Side-chain swaps in a minibinder against ribosomal protein uL6

The starting design is a helical minibinder of 78 residues that lies across a mostly helical face of large ribosomal subunit protein uL6 from Arthrobacter sp. All structures and outcomes described here come from computation, and none has been measured.

Target sequence: MSRIGRLPITVPAGVEVKVDGSVVSVKGSKGELSHTVASPIEVSLEDGTLTVARPNDERASRSLHGLTRTLIANMIQGVTAGYEKKLEIVGTGYRVQAKGSDLEFALGYSHPVNVSAPNGITFAVETPTKLSVSGISKQQVGEVAANIRKLRKPDPYKGKGIRYAGEVIRRKVGKAGK

Starting design: DKEFLRELFRELLELMREEDFDPTELEYYMVKKFQKHKNYSEKLLMKFVEAFLDVMEKAEEDGEDFEELEEIIEEFLQ

Predicted starting complex, target first:
Amino acid sequence: MSRIGRLPITVPAGVEVKVDGSVVSVKGSKGELSHTVASPIEVSLEDGTLTVARPNDERASRSLHGLTRTLIANMIQGVTAGYEKKLEIVGTGYRVQAKGSDLEFALGYSHPVNVSAPNGITFAVETPTKLSVSGISKQQVGEVAANIRKLRKPDPYKGKGIRYAGEVIRRKVGKAGK
Amino acid sequence: DKEFLRELFRELLELMREEDFDPTELEYYMVKKFQKHKNYSEKLLMKFVEAFLDVMEKAEEDGEDFEELEEIIEEFLQ
Repeated sequence: MSRIGRLPITVPAGVEVKVDGSVVSVKGSKGELSHTVASPIEVSLEDGTLTVARPNDERASRSLHGLTRTLIANMIQGVTAGYEKKLEIVGTGYRVQAKGSDLEFALGYSHPVNVSAPNGITFAVETPTKLSVSGISKQQVGEVAANIRKLRKPDPYKGKGIRYAGEVIRRKVGKAGK
Repeated sequence: DKEFLRELFRELLELMREEDFDPTELEYYMVKKFQKHKNYSEKLLMKFVEAFLDVMEKAEEDGEDFEELEEIIEEFLQ
């Protein structure tokens, strides 16, 4: 049941991959990541070639198979090149500054908002209105950046708040007016 | 159990209302939370993934009419 799921993933030079049961570990110049592959998807490493297999061609199996391949590819890129999300702050008086490795935001609340850098995440403040979130885990970088954006989501009319760099502010509702 | 699945789908709908989530990241998030559930089973995960894909397909076809998406979820939970 692995004909299609046996498409190999090429492991680039400088990256070490280990498979222990369902756990895939990837180590590169920037660090190491691991992921536990969800059954029924299987992963094997043979002759330096990583193979991801699915049990059949049903829709859910194909979806999980593609997800697993994407996650592994993201880990390889993460431990070699890394990931970065850039954020911008819009609004008079809204700003961010570095506090050691952490961030302090002024967002119009009665108090400053502090954000600590979790392990694996590096914050950088380019200007009082521009910052970045960097790390080797695409998922962690995305999650941390999203949590920062949630501190003050962009106002759809005035655009004030925290947004991703280059983000187009728009409304999309499944039901009218909701 | 049904309460876990209901909360998981509720989180799915909230994430779908936020910009910049793609279907792969949503699927990863849902599967990851599912793996941590102590009543996790492969059979239940595969049923959940089918329901997740139904929700995503409906949203893409007809837009994000969350009332209709909730109906799909309610049917799955029965």

On binder helix 2, T24, Y28 and V31 cover a patch formed by target L67, T70 and L71, while E27 hydrogen-bonds to target S63. Helix 3 sets M46 and V49 against target A60 and L64, and its E50, D54 and E57 form salt bridges with target R59. Near the end of helix 1, binder E18 and E19 pair with target K150 and R149, respectively. Each step alters the binder and is compared with the running best, initially this design.

Step 1, Y40A+L45I, is predicted to destabilize the complex severely. Binder Y40, in a loop, and L45, on helix 3, originally only graze target A38 and S39, with L45 also near L64. The variant cannot be placed reliably on the target. Such light contacts hardly explain the loss, though removing a ring and adding a β-branched residue to a helix might disturb the binder's own structure.

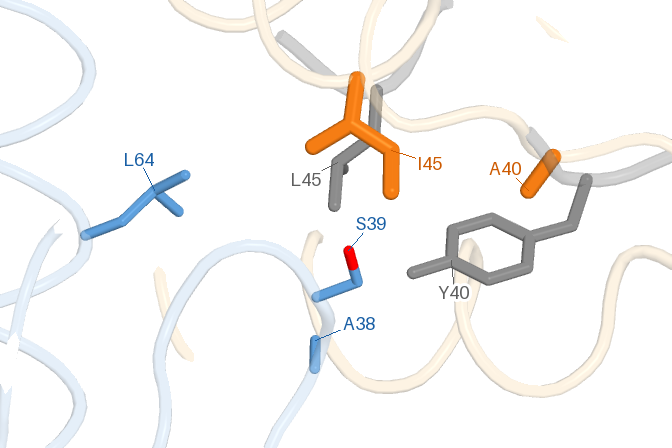
Y40A+L45I near target A38, S39 and L64, with old side chains in gray, new ones in orange and target residues in blue. In every panel, a dashed line is a polar contact in that particular model; some don't hold up in repeat predictions, and the text doesn't count them.

Step 2, L45K+L53F, underperforms in silico by a wide margin. Binder L53, on helix 3, had rested against target R59 and S63, and the variant has no dependable bound arrangement. Either a charge at the formerly nonpolar position 45 or a rigid ring at 53 could be responsible.

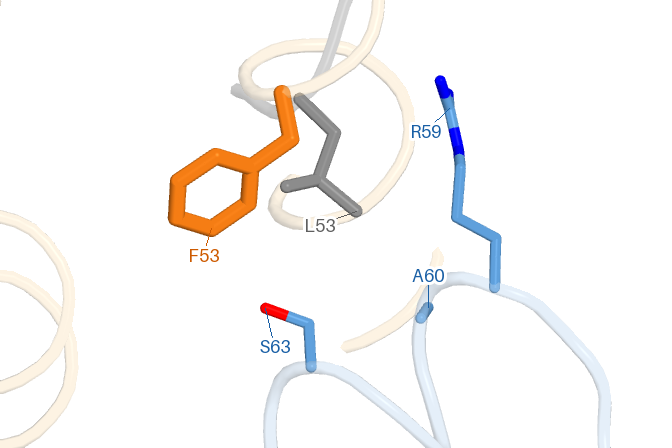
L53F beside target R59, A60 and S63, with the variant laid onto the earlier design's pose.

In step 3, V31I+D54Y is predicted to impair binding greatly. Binder V31 sat against target L67, whereas the larger isoleucine only brushes A38, L64 and L67. Tyrosine at 54 gives up the salt bridge to target R59 and finds no lasting partner. Elsewhere, binder Q35 and M46 lose contact with target A38 and L64, although D20 gains a bridge to target R149. The lost charge pair is a plausible cause, but this step cannot separate the swaps.

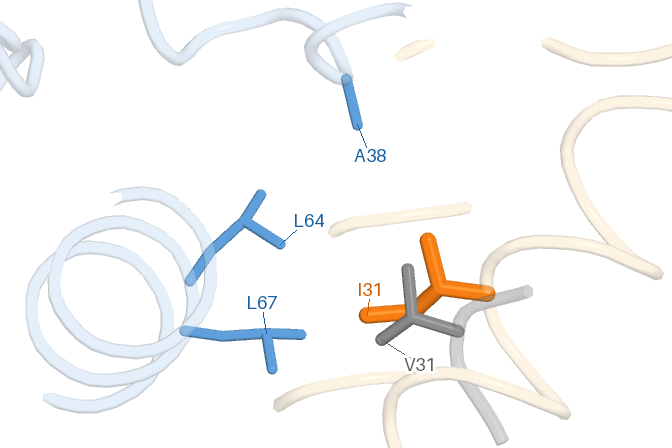
V31I near target A38, L64 and L67.

Step 4 combines E19W+L53F and is predicted to diminish binding sharply. Tryptophan removes the loop carboxylate that paired with target R149, and phenylalanine again replaces the leucine beside target R59 and S63. No trustworthy placement emerges. L53F is shared with step 2, which casts suspicion on it without isolating it.

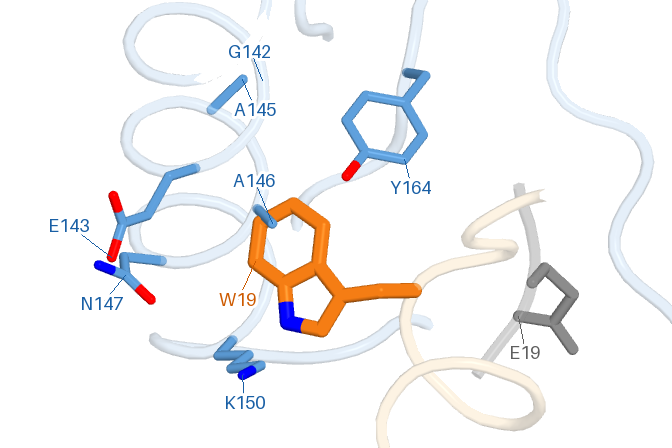
E19W near target E143, A146, K150 and Y164, with the variant laid onto the earlier design's pose.

The single swap E18Q, in step 5, is predicted to impair binding. The glutamate on helix 1 formed a salt bridge with target K150, which the glutamine only skims. Binder Q35 and M46 also lose contact with target A38 and S61. Because the two side chains are nearly the same size, the negative charge is probably what matters here.

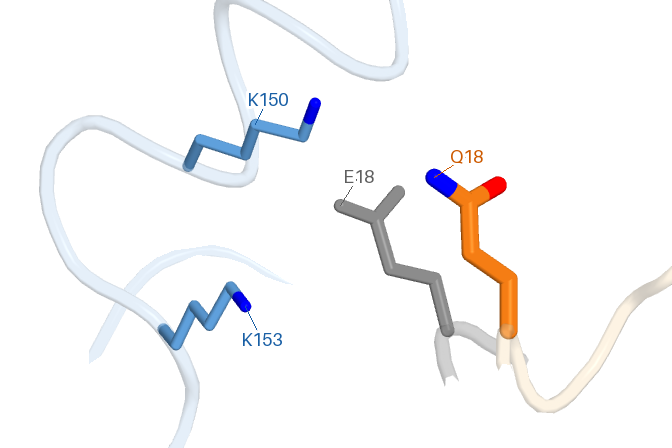
E18Q beside target K150 and K153.

With E42Y+V49N, step 6 heavily underperforms in silico. On helix 3, binder E42 had hydrogen-bonded to target S39 and lain against P40, while V49 covered target A60 and L64. The variant's position on the target is uncertain. A bulky ring may not reproduce the hydrogen bond, and a polar amide is a poor match for a nonpolar patch, so either swap could contribute.

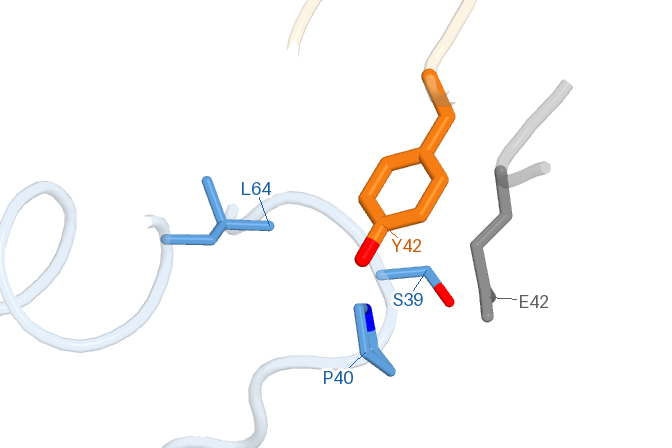
E42Y near target S39, P40 and L64.

Step 7, T24Q, is predicted to stabilize the complex. Threonine on helix 2 simply leaned on target T70. Glutamine keeps that contact, adds a hydrogen bond to T70 and reaches target L67, suggesting that a longer polar side chain suits this spot. Binder E19 also no longer sits close to the like charge of target E167, while V31 loses its contact with target L67. T24Q is carried forward in the new running best.

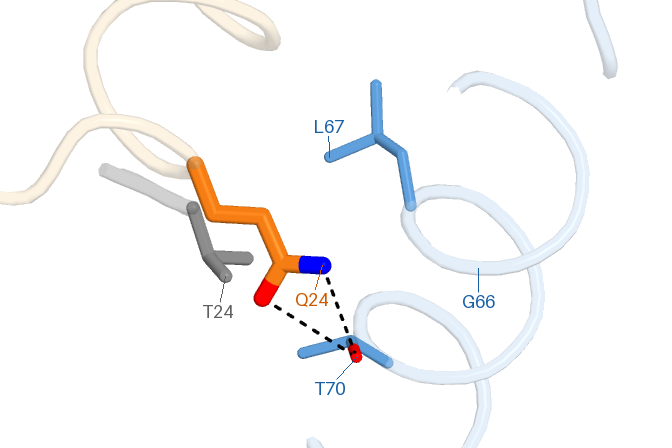
T24Q beside target G66, L67 and T70.

In step 8, E27Y+E50L is predicted to destabilize the complex markedly. Binder E27 had hydrogen-bonded to target S63, and E50 had held target R59 by a salt bridge, with hydrogen bonds involving the backbone at R59 and A60. The binder now adopts a different pose, with Y27 against target L67 and L71, and L50 against A60 and L64. These nonpolar contacts apparently do not replace the polar ones that may have fixed its orientation.

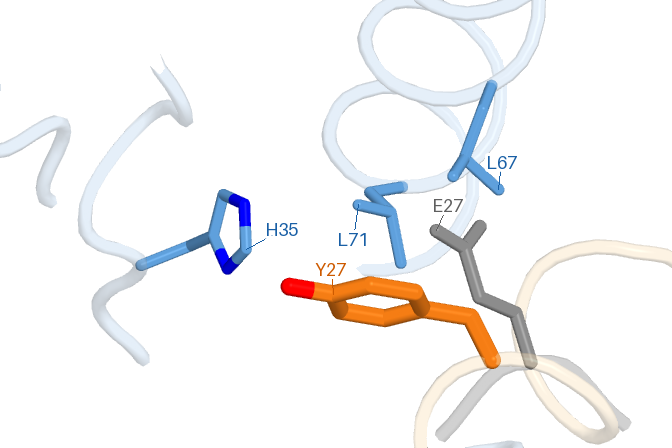
E27Y near target H35, L67 and L71, with the old binder laid onto the new pose.

Step 9, E27Y+L53Y, is predicted to diminish binding steeply. Both original side chains touched target S63, with E27 also against L67 and L53 against R59, and the variant has no well-defined place on the target. Rings may crowd this area. Every aromatic tried at 27 or 53 fares poorly, though always alongside another swap.

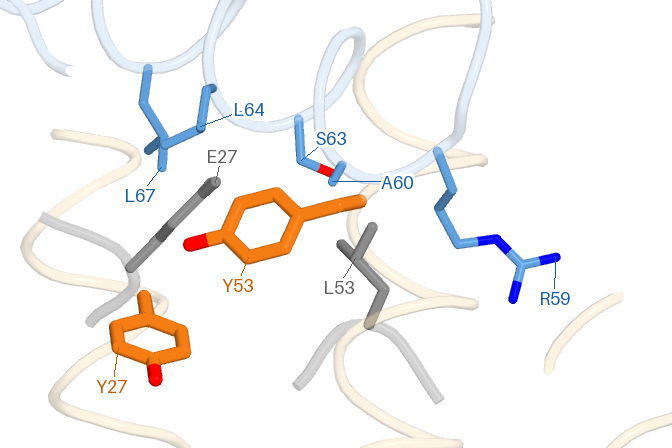
E27Y+L53Y near target R59, S63 and L67.

D54Y alone, in step 10, is predicted to impair binding severely. The aspartate's salt bridge to target R59 is removed, and the binder can no longer be positioned with confidence. This swap could therefore suffice to explain step 3. Target R59 appears to need a small acidic partner here, even with binder E50 and E57 available.

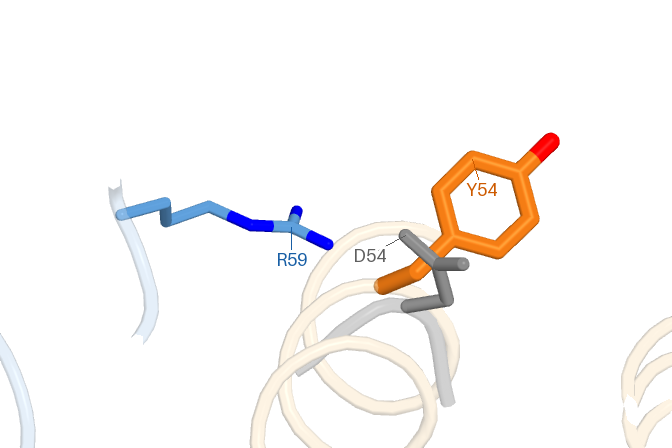
D54Y beside target R59, with the variant laid onto the earlier design's pose.

Step 11, E19D, leaves predicted binding essentially unchanged. In the running best, binder E19 pairs with target K153, while the shorter aspartate holds no persistent contact. This loop salt bridge seems dispensable, perhaps because it is flexible and exposed to water. The swap is not retained at this step.

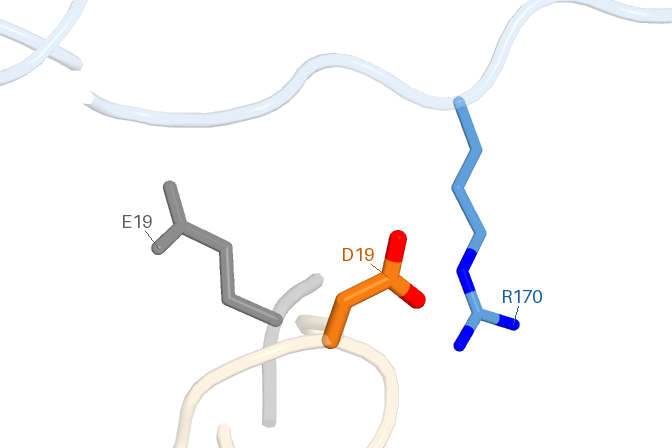
E19D with target R170, with the old binder laid onto the new pose.

E64A, in step 12, performs on a par with the running best in silico. The glutamate lies in a binder loop and makes no regular contact with the target. With alanine the pose shifts and the residue just brushes target K175, to no evident benefit.

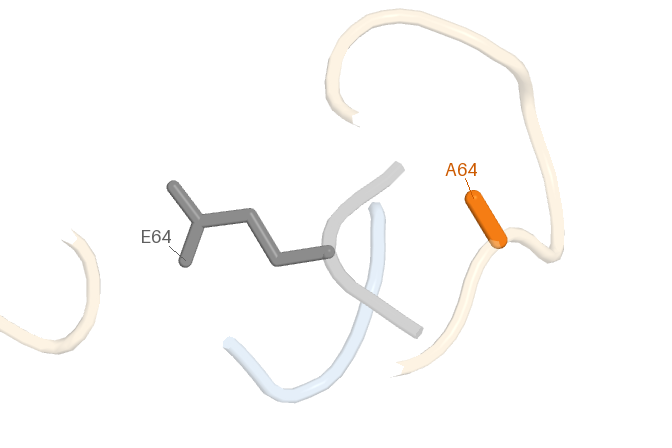
E64A, with the old binder laid onto the new pose and no target residue close enough to draw.

Step 13, E64D, makes no appreciable difference to the predicted stability of the complex. Neither acid engages the target, and binder Q24 loses its contact with target L67 at no apparent cost. Position 64 seems peripheral, and it remains glutamate.

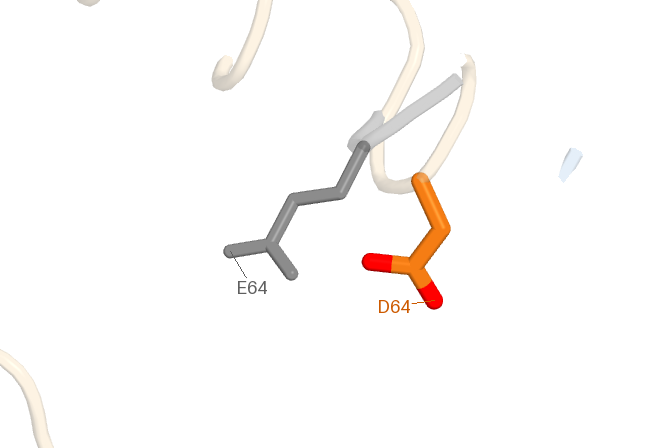
E64D, with the old binder laid onto the new pose and no target residue near enough to show.

In step 14, E19D+P23E is predicted to boost binding. Binder residue 19 trades its bridge to target K153 for a glancing contact with R149, and residue 23, on helix 2, stays off the target before and after. The gains lie with their neighbors: binder E18 acquires a backbone hydrogen bond with target R149 and a salt bridge to K153, and D20 settles against target A146. Binder Q24 again lets go of target L67. Since E19D alone was neutral, replacing the proline may let the loop rearrange, but P23E is not tested alone and the two may act together. Both are carried forward.

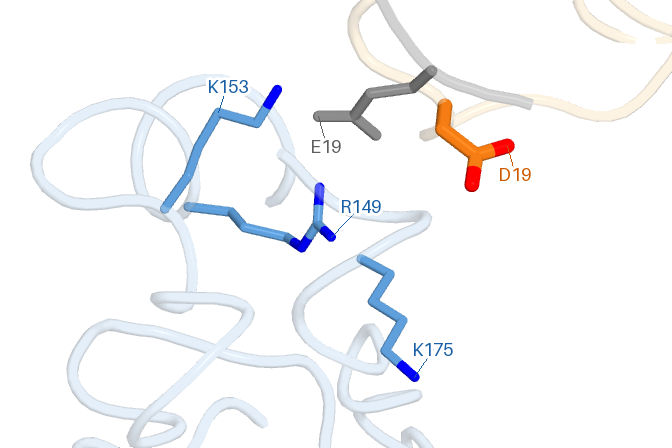
E19D near target R149, K153 and K175.

Step 15, Y40R, underperforms in silico. The tyrosine lightly touched target A38 and S39, whereas arginine keeps no stable contact, and binder E50 loses its hydrogen bond to the backbone of target A60. Together with step 1, this suggests that the ring helps support the loop leading into helix 3, although the contacts do not establish that. The swap is dropped.

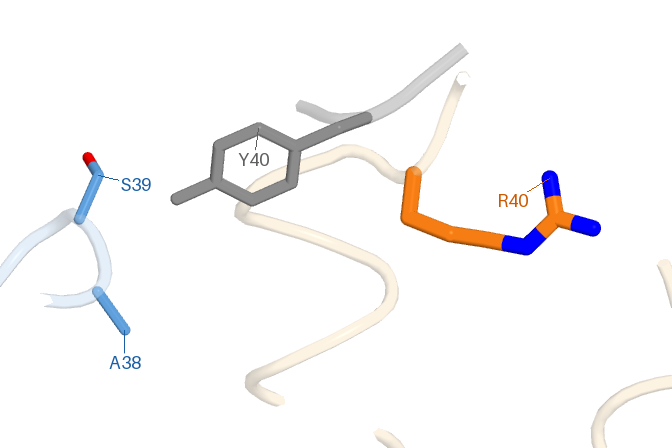
Y40R near target A38 and S39.

The best design overall is that of step 14, carrying E19D+P23E+T24Q. It outperforms the starting design in silico by a large margin, and its interface is predicted with confidence.

Final design: DKEFLRELFRELLELMREDDFDEQELEYYMVKKFQKHKNYSEKLLMKFVEAFLDVMEKAEEDGEDFEELEEIIEEFLQ

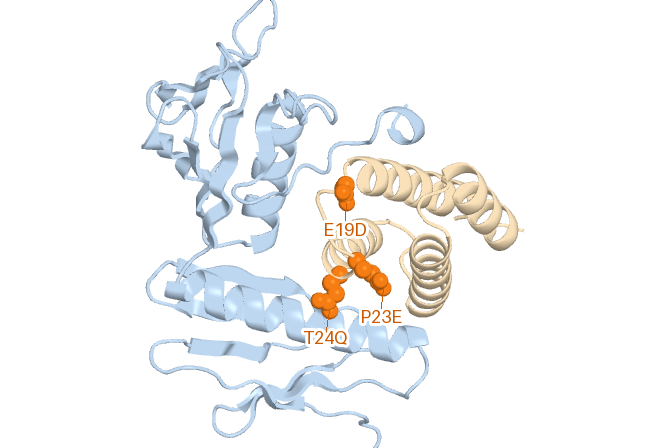
The whole final complex, with the target in pale blue, the binder in pale orange and the side chains that differ from the start as orange spheres.

For this target, the predictions favor acidic side chains facing its basic residues. Binder E50, D54 and E57 surround target R59, while E18 and D20 pair with target K153 and R149. The acids at 18 and 54 have direct support from single swaps. The predictions also favor glutamine at 24, long enough to hydrogen-bond to target T70. Binder E27, Q35 and E42 supply further hydrogen bonds to target S63, the T36 backbone and S39.

Nonpolar side chains complete the modelled interface, though their roles rest on contacts or paired swaps. Binder M46 and V49 cover target A60 and L64, L53 lies along R59 and S63, Y28 meets L71 and Q139, and F21 rests on G142, E143 and A146. Position 64 tolerates the swaps tried, and aspartate at 19 helps in combination with glutamate at 23. The predictions disfavor neutralizing E18, replacing Y40 and putting tyrosine at 54. Less certainly, they argue against aromatic rings at 27, 42 and 53, a nonpolar residue at 50, and polar or charged replacements at 45 and 49.